Side-chain substitutions in a minibinder for a Leptospira chemotaxis protein

The target, a chemotaxis protein from Leptospira or one domain of it: MTSKNPIDTVKLLDDIKKTATQVLKKDVSTYSGFSEKQLKDIAKQAAELQAGIIKGEVSKESEEYFSQGIKDMTVNFANTLEGLALVTVEKLWNAIVDVVWEAVEKGIGASLPKPK

The starting minibinder, 93 residues long: MSKKRKIKRLIRQLETLKREVKFRLSNLKSKFRKLLRYLRRRIRRSKSKRDKNRIEAQIKFVQRQFKRLSSQYISLRNFFNNEARRYRRRIRR

This is the structural model for those sequences.
Amino acid sequence: MTSKNPIDTVKLLDDIKKTATQVLKKDVSTYSGFSEKQLKDIAKQAAELQAGIIKGEVSKESEEYFSQGIKDMTVNFANTLEGLALVTVEKLWNAIVDVVWEAVEKGIGASLPKPK
Amino acid sequence: MSKKRKIKRLIRQLETLKREVKFRLSNLKSKFRKLLRYLRRRIRRSKSKRDKNRIEAQIKFVQRQFKRLSSQYISLRNFFNNEARRYRRRIRR
Repeated sequence: MTSKNPIDTVKLLDDIKKTATQVLKKDVSTYSGFSEKQLKDIAKQAAELQAGIIKGEVSKESEEYFSQGIKDMTVNFANTLEGLALVTVEKLWNAIVDVVWEAVEKGIGASLPKPK
Repeated sequence: MSKKRKIKRLIRQLETLKREVKFRLSNLKSKFRKLLRYLRRRIRRSKSKRDKNRIEAQIKFVQRQFKRLSSQYISLRNFFNNEARRYRRRIRR
């Protein structure tokens, strides 16, 4: 089985930053190094999930677990910004999940249920 | 609102976020244990060495994701603790 569009984690990180900047109307690339690492971890997790699905290392029963894991990472990023008194977070994690899911689905050629 | 009351509000917000981290980590551990139990049952039911190897790879993948996310939650708790400590020092001066 071959991947049609493997995730480039550098490009995905940039896409996540652009989306967060658009939602926040503030440039997130200037936030603390802790927040940057959180976004890097999200991009890495997405790439690992895509590769794992292609290799058959992700069972159907575990897809929700991984979906929820990526949501948790995006909520953690949003809560970090809330703890810095920078944002209300209601739309931020949803927008980031949308960017990540588009990249994962493109590479596996199939729909993946988003976390609730 | 006064500067001191704003800082006290931020401290309460940070403590609330810390409690949320604890709750979410507990939920993660519970879901992880249930998924591992399921996958281990799948190994026992598997018919071939190829199926057993595939499910073992699935278990390793779940364990790796759990380690990364739990580590991230621990780091976030520490971050909120440090921020709250910094603000508490401000209102004591």

Two binder helices lie across a mostly helical site. The first runs from the target's Glu61 past Tyr65 and Asp72 to Gly83, while the second meets a loop around Glu57, then Phe66, Met73 and Phe34. All structures and binding effects here are computed, and none is measured. Each round alters the baseline, the best design so far, and substitutions always name binder positions.

Problem: Binder Arg24 forms a salt bridge with target Asp72 and rests against Val75. What does R24Q do?

Solution: Affinity is expected to stay about the same, so the baseline stands. Gln24 gives up those contacts and hydrogen-bonds to target Asn76, which may compensate for the lost charge pair.

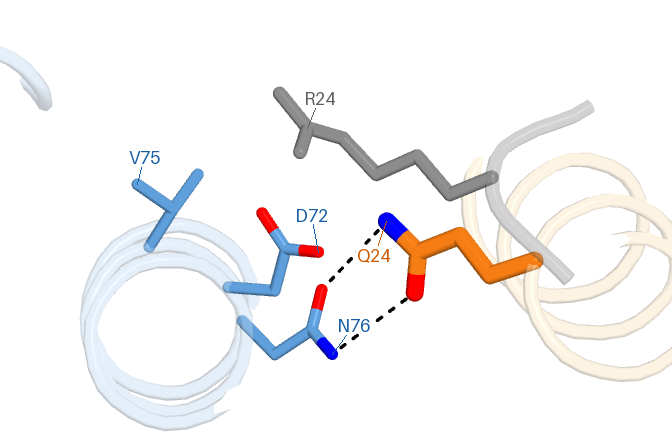
R24Q near target Asp72, Val75 and Asn76, with the old side chain gray, the new one orange and target residues blue. The close-ups each come from a single predicted structure, whose polar contacts are dashed; the text follows the consensus of the predictions, so the two can differ.

Problem: Binder Leu10 only grazes target Ala85. How does L10Y fare?

Solution: It is expected to reduce affinity and is dropped. Tyr10 reaches target Glu82, but contacts with Gly83, Val75 and Tyr65 disappear along the first helix. The larger ring may unsettle that helix.

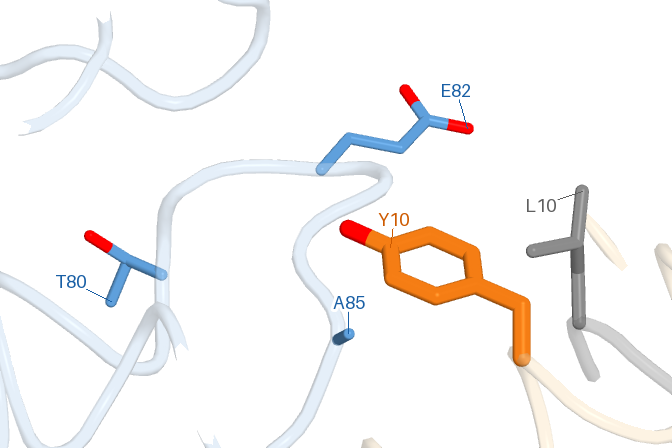
L10Y with target Thr80, Glu82 and Ala85.

Problem: Binder Gln58 hydrogen-bonds to the backbone of target Gly56 and touches Glu57 and Ser59. Binder Phe61 lies against target Glu48, Gly52, Val58 and Phe66. What follows from Q58Y with F61Q?

Solution: The pair is expected to reduce affinity, and neither is kept. Tyr58 meets target Glu57 and Val58 without the hydrogen bond, while Gln61 retains only Phe66. Lost bonding or lost aromatic coverage could each be responsible.

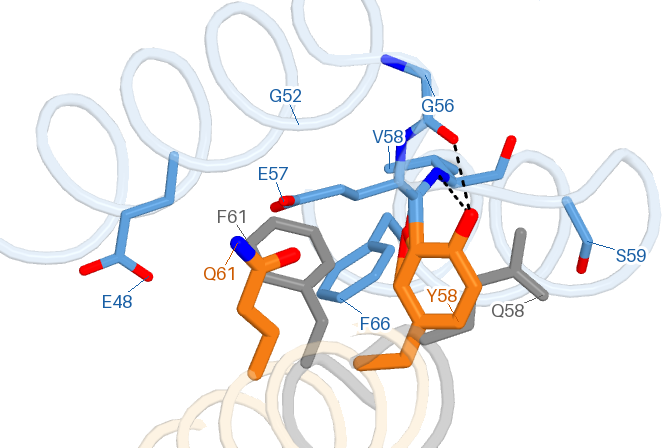
Q58Y and F61Q among target Glu48, Gly52, the Gly56 to Ser59 stretch and Phe66.

Problem: Binder Leu14 sits against target Gly83. What happens with L14Q?

Solution: Little change in affinity is expected, and the baseline holds. Gln14 finds no lasting partner on the target, suggesting that the leucine's contact contributes little.

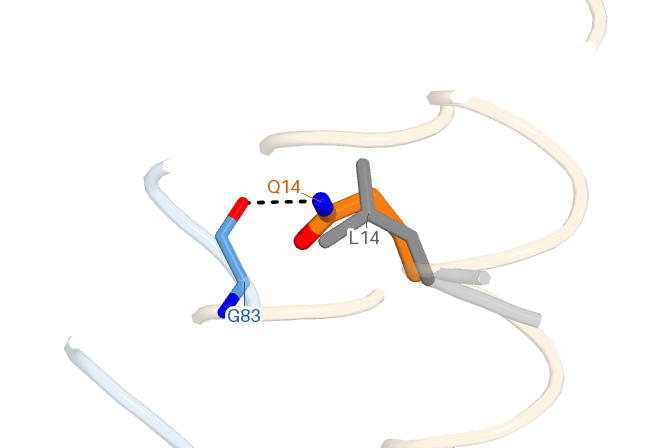
L14Q beside target Gly83.

Problem: Binder Leu35 touches target Ser62 and Tyr65, and binder Phe80 touches Asn79 and Thr80. What is the effect of L35F with F80Y?

Solution: Predicted affinity is essentially level, so both are set aside. Phe35 adds contact with target Glu61, and Tyr80 trades its packing for a hydrogen bond to the Asn79 backbone. Gains and losses may cancel.

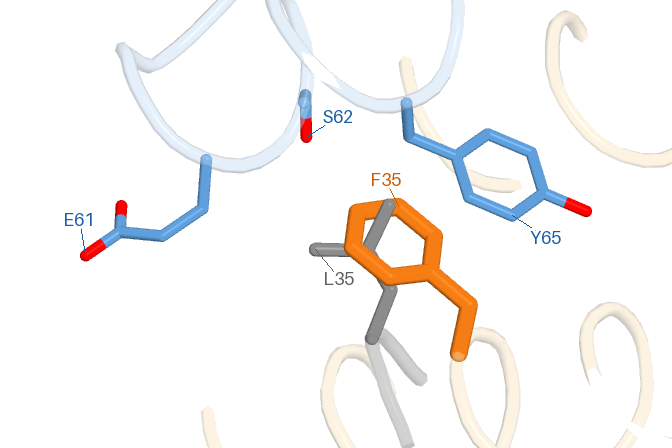
L35F with target Glu61, Ser62 and Tyr65.

Problem: Binder Gln58 holds the target loop at Gly56, Glu57 and Ser59. What does Q58Y do alone?

Solution: This round is expected to reduce affinity, leaving the baseline in place. The binder shifts, and Tyr58 lies against target Ser62 and Phe66. Both designs with Tyr58 lose the Gly56 hydrogen bond, so the loop probably suits a slim polar side chain better than a bulky ring.

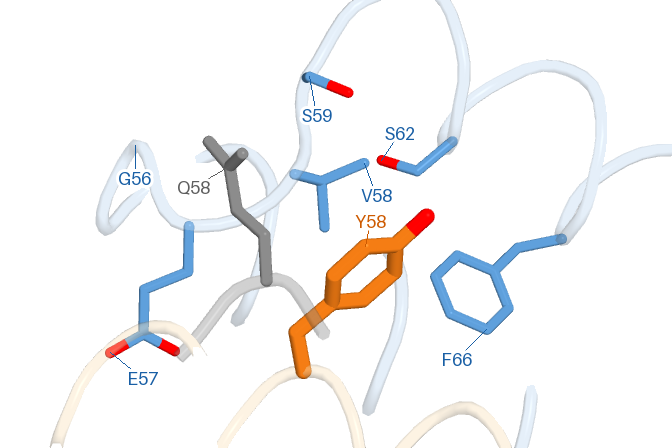
Q58Y with target Gly56 to Ser59, Ser62 and Phe66.

Problem: Binder Tyr73 hydrogen-bonds to target Asp72 and leans on both Asp72 and Asn76. How does Y73M compare?

Solution: It is expected to enhance affinity and becomes the baseline. The methionine touches only target Asp72, but binder Gln65 gains contact with Gln45 and a hydrogen bond to the target's Tyr65 backbone, while binder Arg68 reaches Asp41. A slimmer, flexible side chain may let the second helix settle more closely.

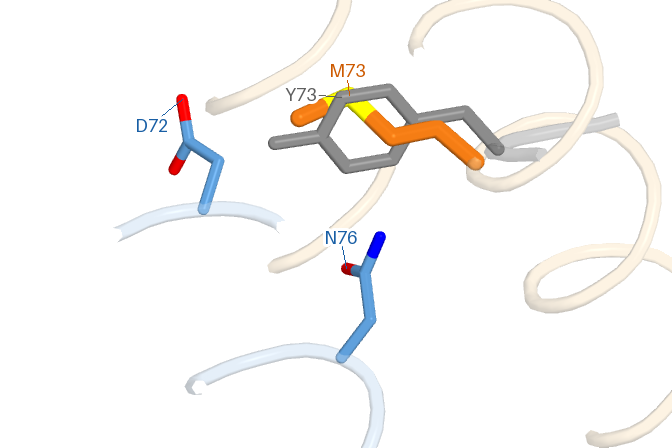
Y73M beside target Asp72 and Asn76.

Problem: Binder Leu28 rests on target Tyr65, and binder Phe79 on Phe34 and Leu84. What comes of L28R with F79I?

Solution: Together they are expected to enhance affinity, and both join the baseline. Arg28 lies along target Tyr65 and Gln68, hydrogen-bonds to the Tyr65 backbone and forms a salt bridge with Asp72. Ile79 has no consistent target contact in this model. Arginine's long stem and charged tip look well matched to this surface, but neither substitution can be credited separately.

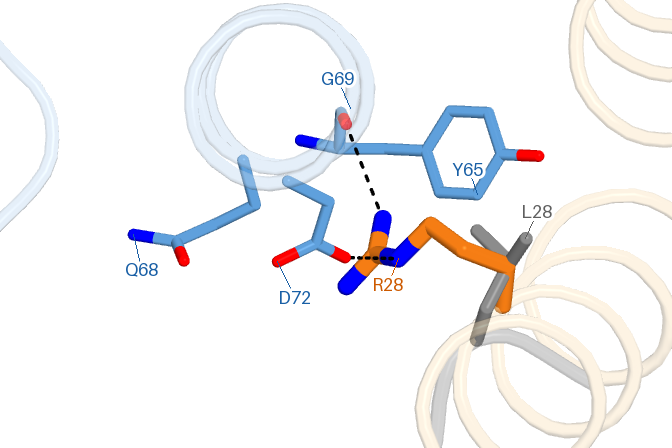
L28R with target Tyr65, Gln68, Gly69 and Asp72.

Problem: Binder Gln65 hydrogen-bonds to target Gln45 and Glu48 and touches Phe66. What does Q65W bring?

Solution: The substitution is expected to enhance affinity and is carried forward. Trp65 still hydrogen-bonds to target Gln45, and its ring contacts Gln45, Glu48, Tyr65, Phe66, Gly69 and Ile70. It probably fills a partly hydrophobic hollow between target helices, where glycine's lack of a side chain leaves room.

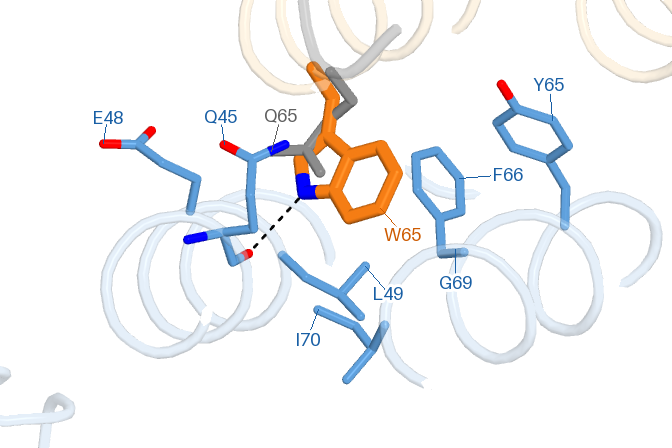
Q65W among target Gln45, Glu48, Leu49, Tyr65, Phe66, Gly69 and Ile70.

Problem: Binder Leu17 now nestles against target Asn79, Thr80 and Leu84. How does L17H fare?

Solution: Predicted affinity falls, and leucine stays. His17 touches target Asn79 and hydrogen-bonds to its backbone but leaves Thr80 and Leu84, and binder Arg24 loses its salt bridge. The polar ring seems a poor replacement for hydrophobic packing here.

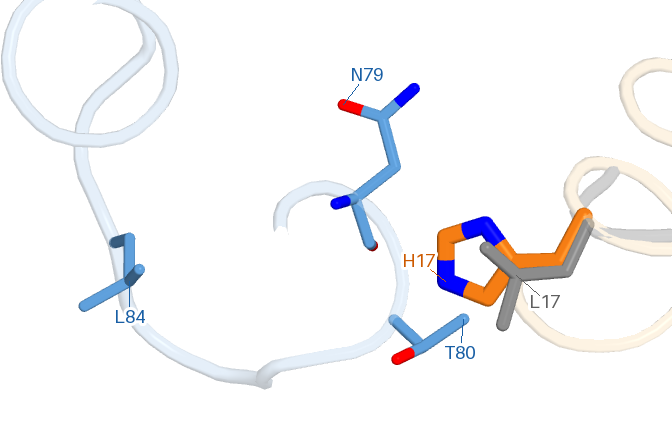
L17H with target Asn79, Thr80 and Leu84.

Problem: Binder Tyr38 lies against target Glu61. What is the effect of Y38S?

Solution: Affinity is expected to be much the same, and the baseline is retained. Ser38 hydrogen-bonds to target Glu61, which binder Leu35 now also touches. The ring appears dispensable at this polar edge.

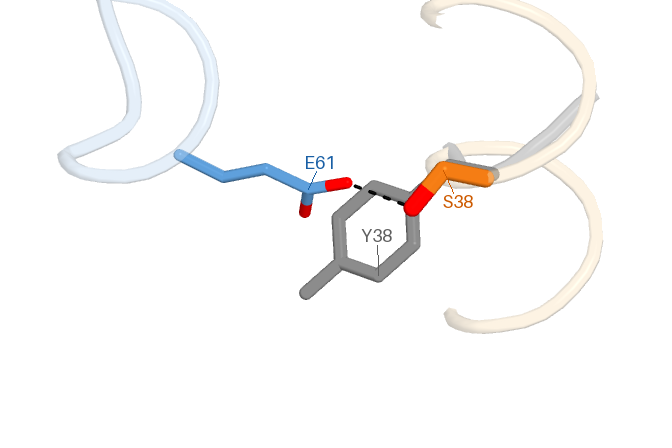
Y38S beside target Glu61.

Problem: Binder Arg28 runs along target Tyr65, Gln68 and Gly69, with hydrogen bonding to Tyr65 and a salt bridge to Asp72. What happens with R28K?

Solution: It is expected to reduce affinity sharply and is discarded. Lys28 keeps the salt bridge and a hydrogen bond from its own backbone to target Tyr65, but loses the packing and the bond to the target's backbone. Binder Trp65 also loses its hydrogen bonds to Gln45. Positive charge alone seems insufficient.

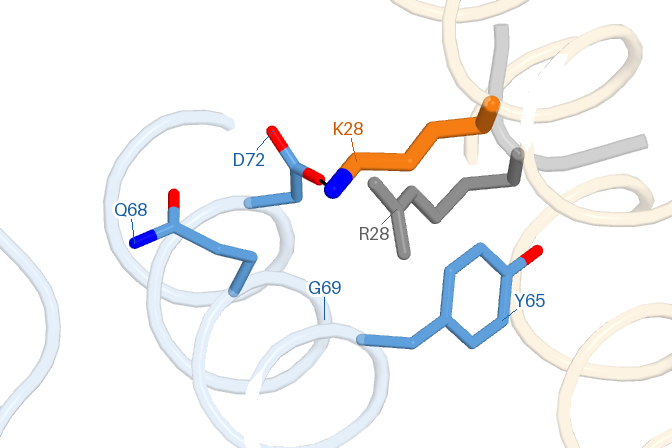
R28K with target Tyr65, Gln68, Gly69 and Asp72.

Problem: Binder Phe32 touches target Tyr65. What does F32E do?

Solution: No clear change in affinity is expected, so phenylalanine remains. Glu32 still touches target Tyr65, although binder Arg28 and Val62 no longer rest against it. This contact apparently does not require an aromatic ring.

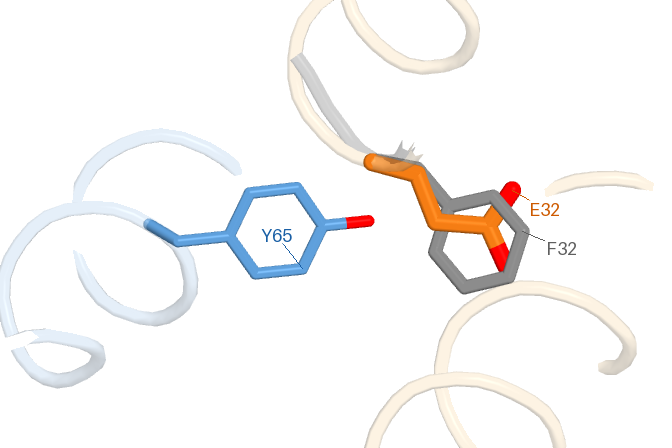
F32E beside target Tyr65.

Problem: Binder Arg28 spans the target from Tyr65 to Asp72. How does R28W compare?

Solution: This substitution is expected to reduce affinity and is not adopted. Trp28 covers target Tyr65, Gln68 and Gly69 and hydrogen-bonds to Asp72 in place of the salt bridge. Binder Phe32 and Val62 lose Tyr65, and binder Arg24 loses Val75, so the rigid ring may crowd the interface.

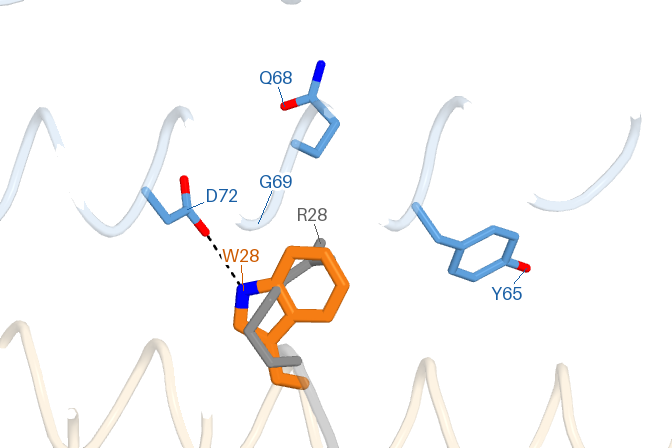
R28W with target Tyr65, Gln68, Gly69 and Asp72.

Problem: Binder Arg28 combines packing on target Tyr65, Gln68 and Gly69 with a charge pair at Asp72. What follows from R28M?

Solution: Predicted affinity holds about steady, and arginine stays in the baseline. Met28 lies against target Gln68 and Gly69 without hydrogen bonds or a salt bridge. Lysine keeps the charge but lacks that packing, and tryptophan packs but is bulky, so a slender side chain lying along this surface probably matters more than charge.

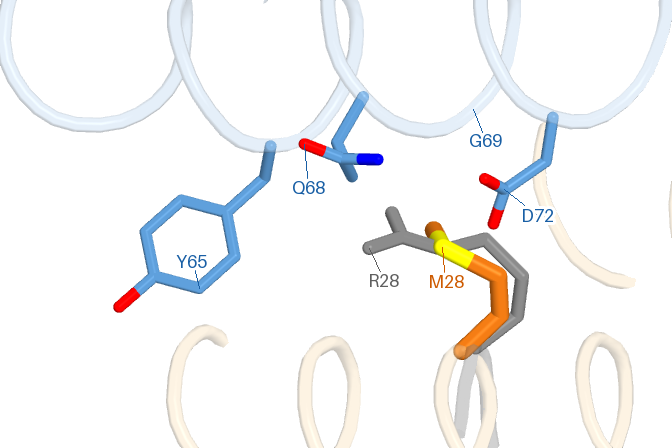
R28M with target Tyr65, Gln68, Gly69 and Asp72.

Problem: Binder Leu17 contacts target Asn79, Thr80 and Leu84, while binder Phe61 covers Glu48, Gly52, Glu57, Val58 and Phe66. What comes of L17H with F61L?

Solution: The combination is expected to reduce affinity and is dropped. The binder moves, His17 keeps only target Asn79, and Leu61 only Glu48 and Phe66. Binder Trp65 loses its hydrogen bonds to Gln45. Reduced coverage may contribute, but L17H lowers predicted affinity alone, so the share of F61L is unknown.

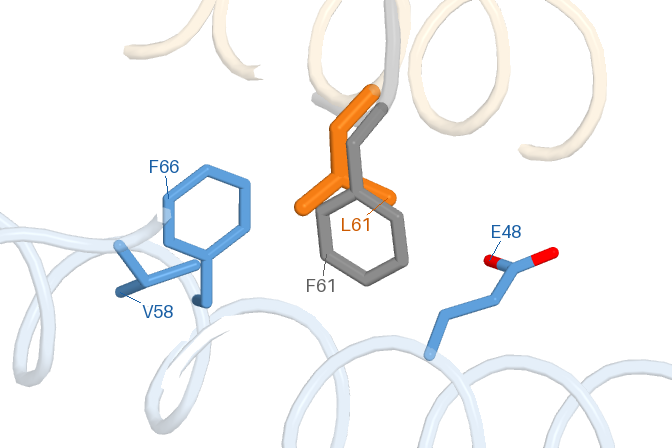
F61L with target Glu48, Val58 and Phe66, the old binder overlaid on the new pose.

Problem: Binder Leu35 sits against target Ser62 and Tyr65. What does L35F do alone?

Solution: It is expected to reduce affinity, and leucine is kept. Phe35 exchanges target Tyr65 for Phe66, while binder Arg28 and Phe32 stop resting against Tyr65. The ring may disturb this cluster. Its earlier neutral result came alongside F80Y, on a baseline without Arg28 or Trp65, where Phe35 still reached Tyr65.

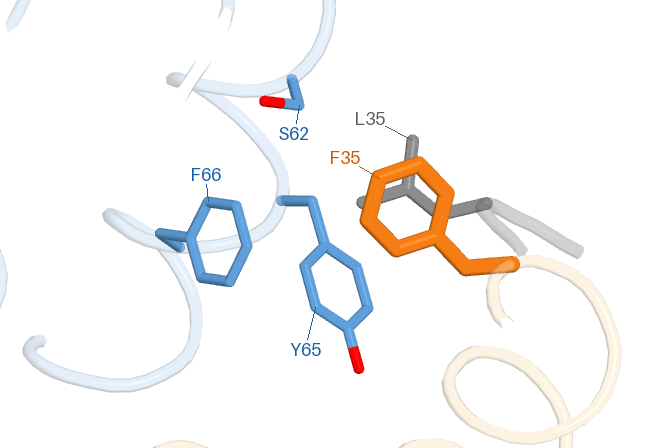
L35F with target Ser62, Tyr65 and Phe66.

The best design carries L28R, Q65W, Y73M and F79I. Its interface is modelled with confidence, and it is expected to enhance affinity greatly over the start.

Its sequence: MSKKRKIKRLIRQLETLKREVKFRLSNRKSKFRKLLRYLRRRIRRSKSKRDKNRIEAQIKFVQRWFKRLSSQMISLRNIFNNEARRYRRRIRR

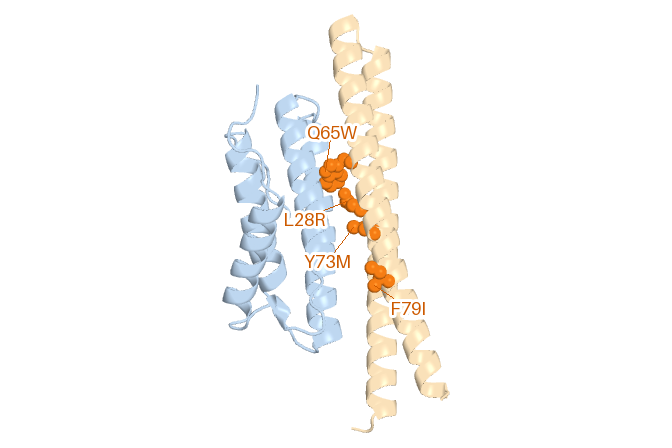
The final complex, with the target pale blue, the binder pale orange and side chains that differ from the start as orange spheres.

The predictions favor a binder that covers the target around Tyr65, Phe66 and Gly69. Binder position 65 suits tryptophan, spanning the hollow from target Gln45 to Ile70. Position 28 suits a slender side chain along target Gln68 and Gly69, either arginine, which also reaches Asp72, or methionine. Position 73 does better with methionine than tyrosine.

Around this core, the models favor binder Leu17 against target Thr80 and Leu84, Leu35 against Tyr65, and Gln58 at the loop. Binder Phe61 also seems worth keeping, although it is never changed alone, and the value of Ile79 is likewise unresolved. Binder positions 14, 24, 32 and 38 tolerate the polar replacements tried. The substitutions to avoid, by these predictions, are lysine above all at 28, histidine at 17, and bulky rings at 10, 28, 58 and, in the final setting, 35.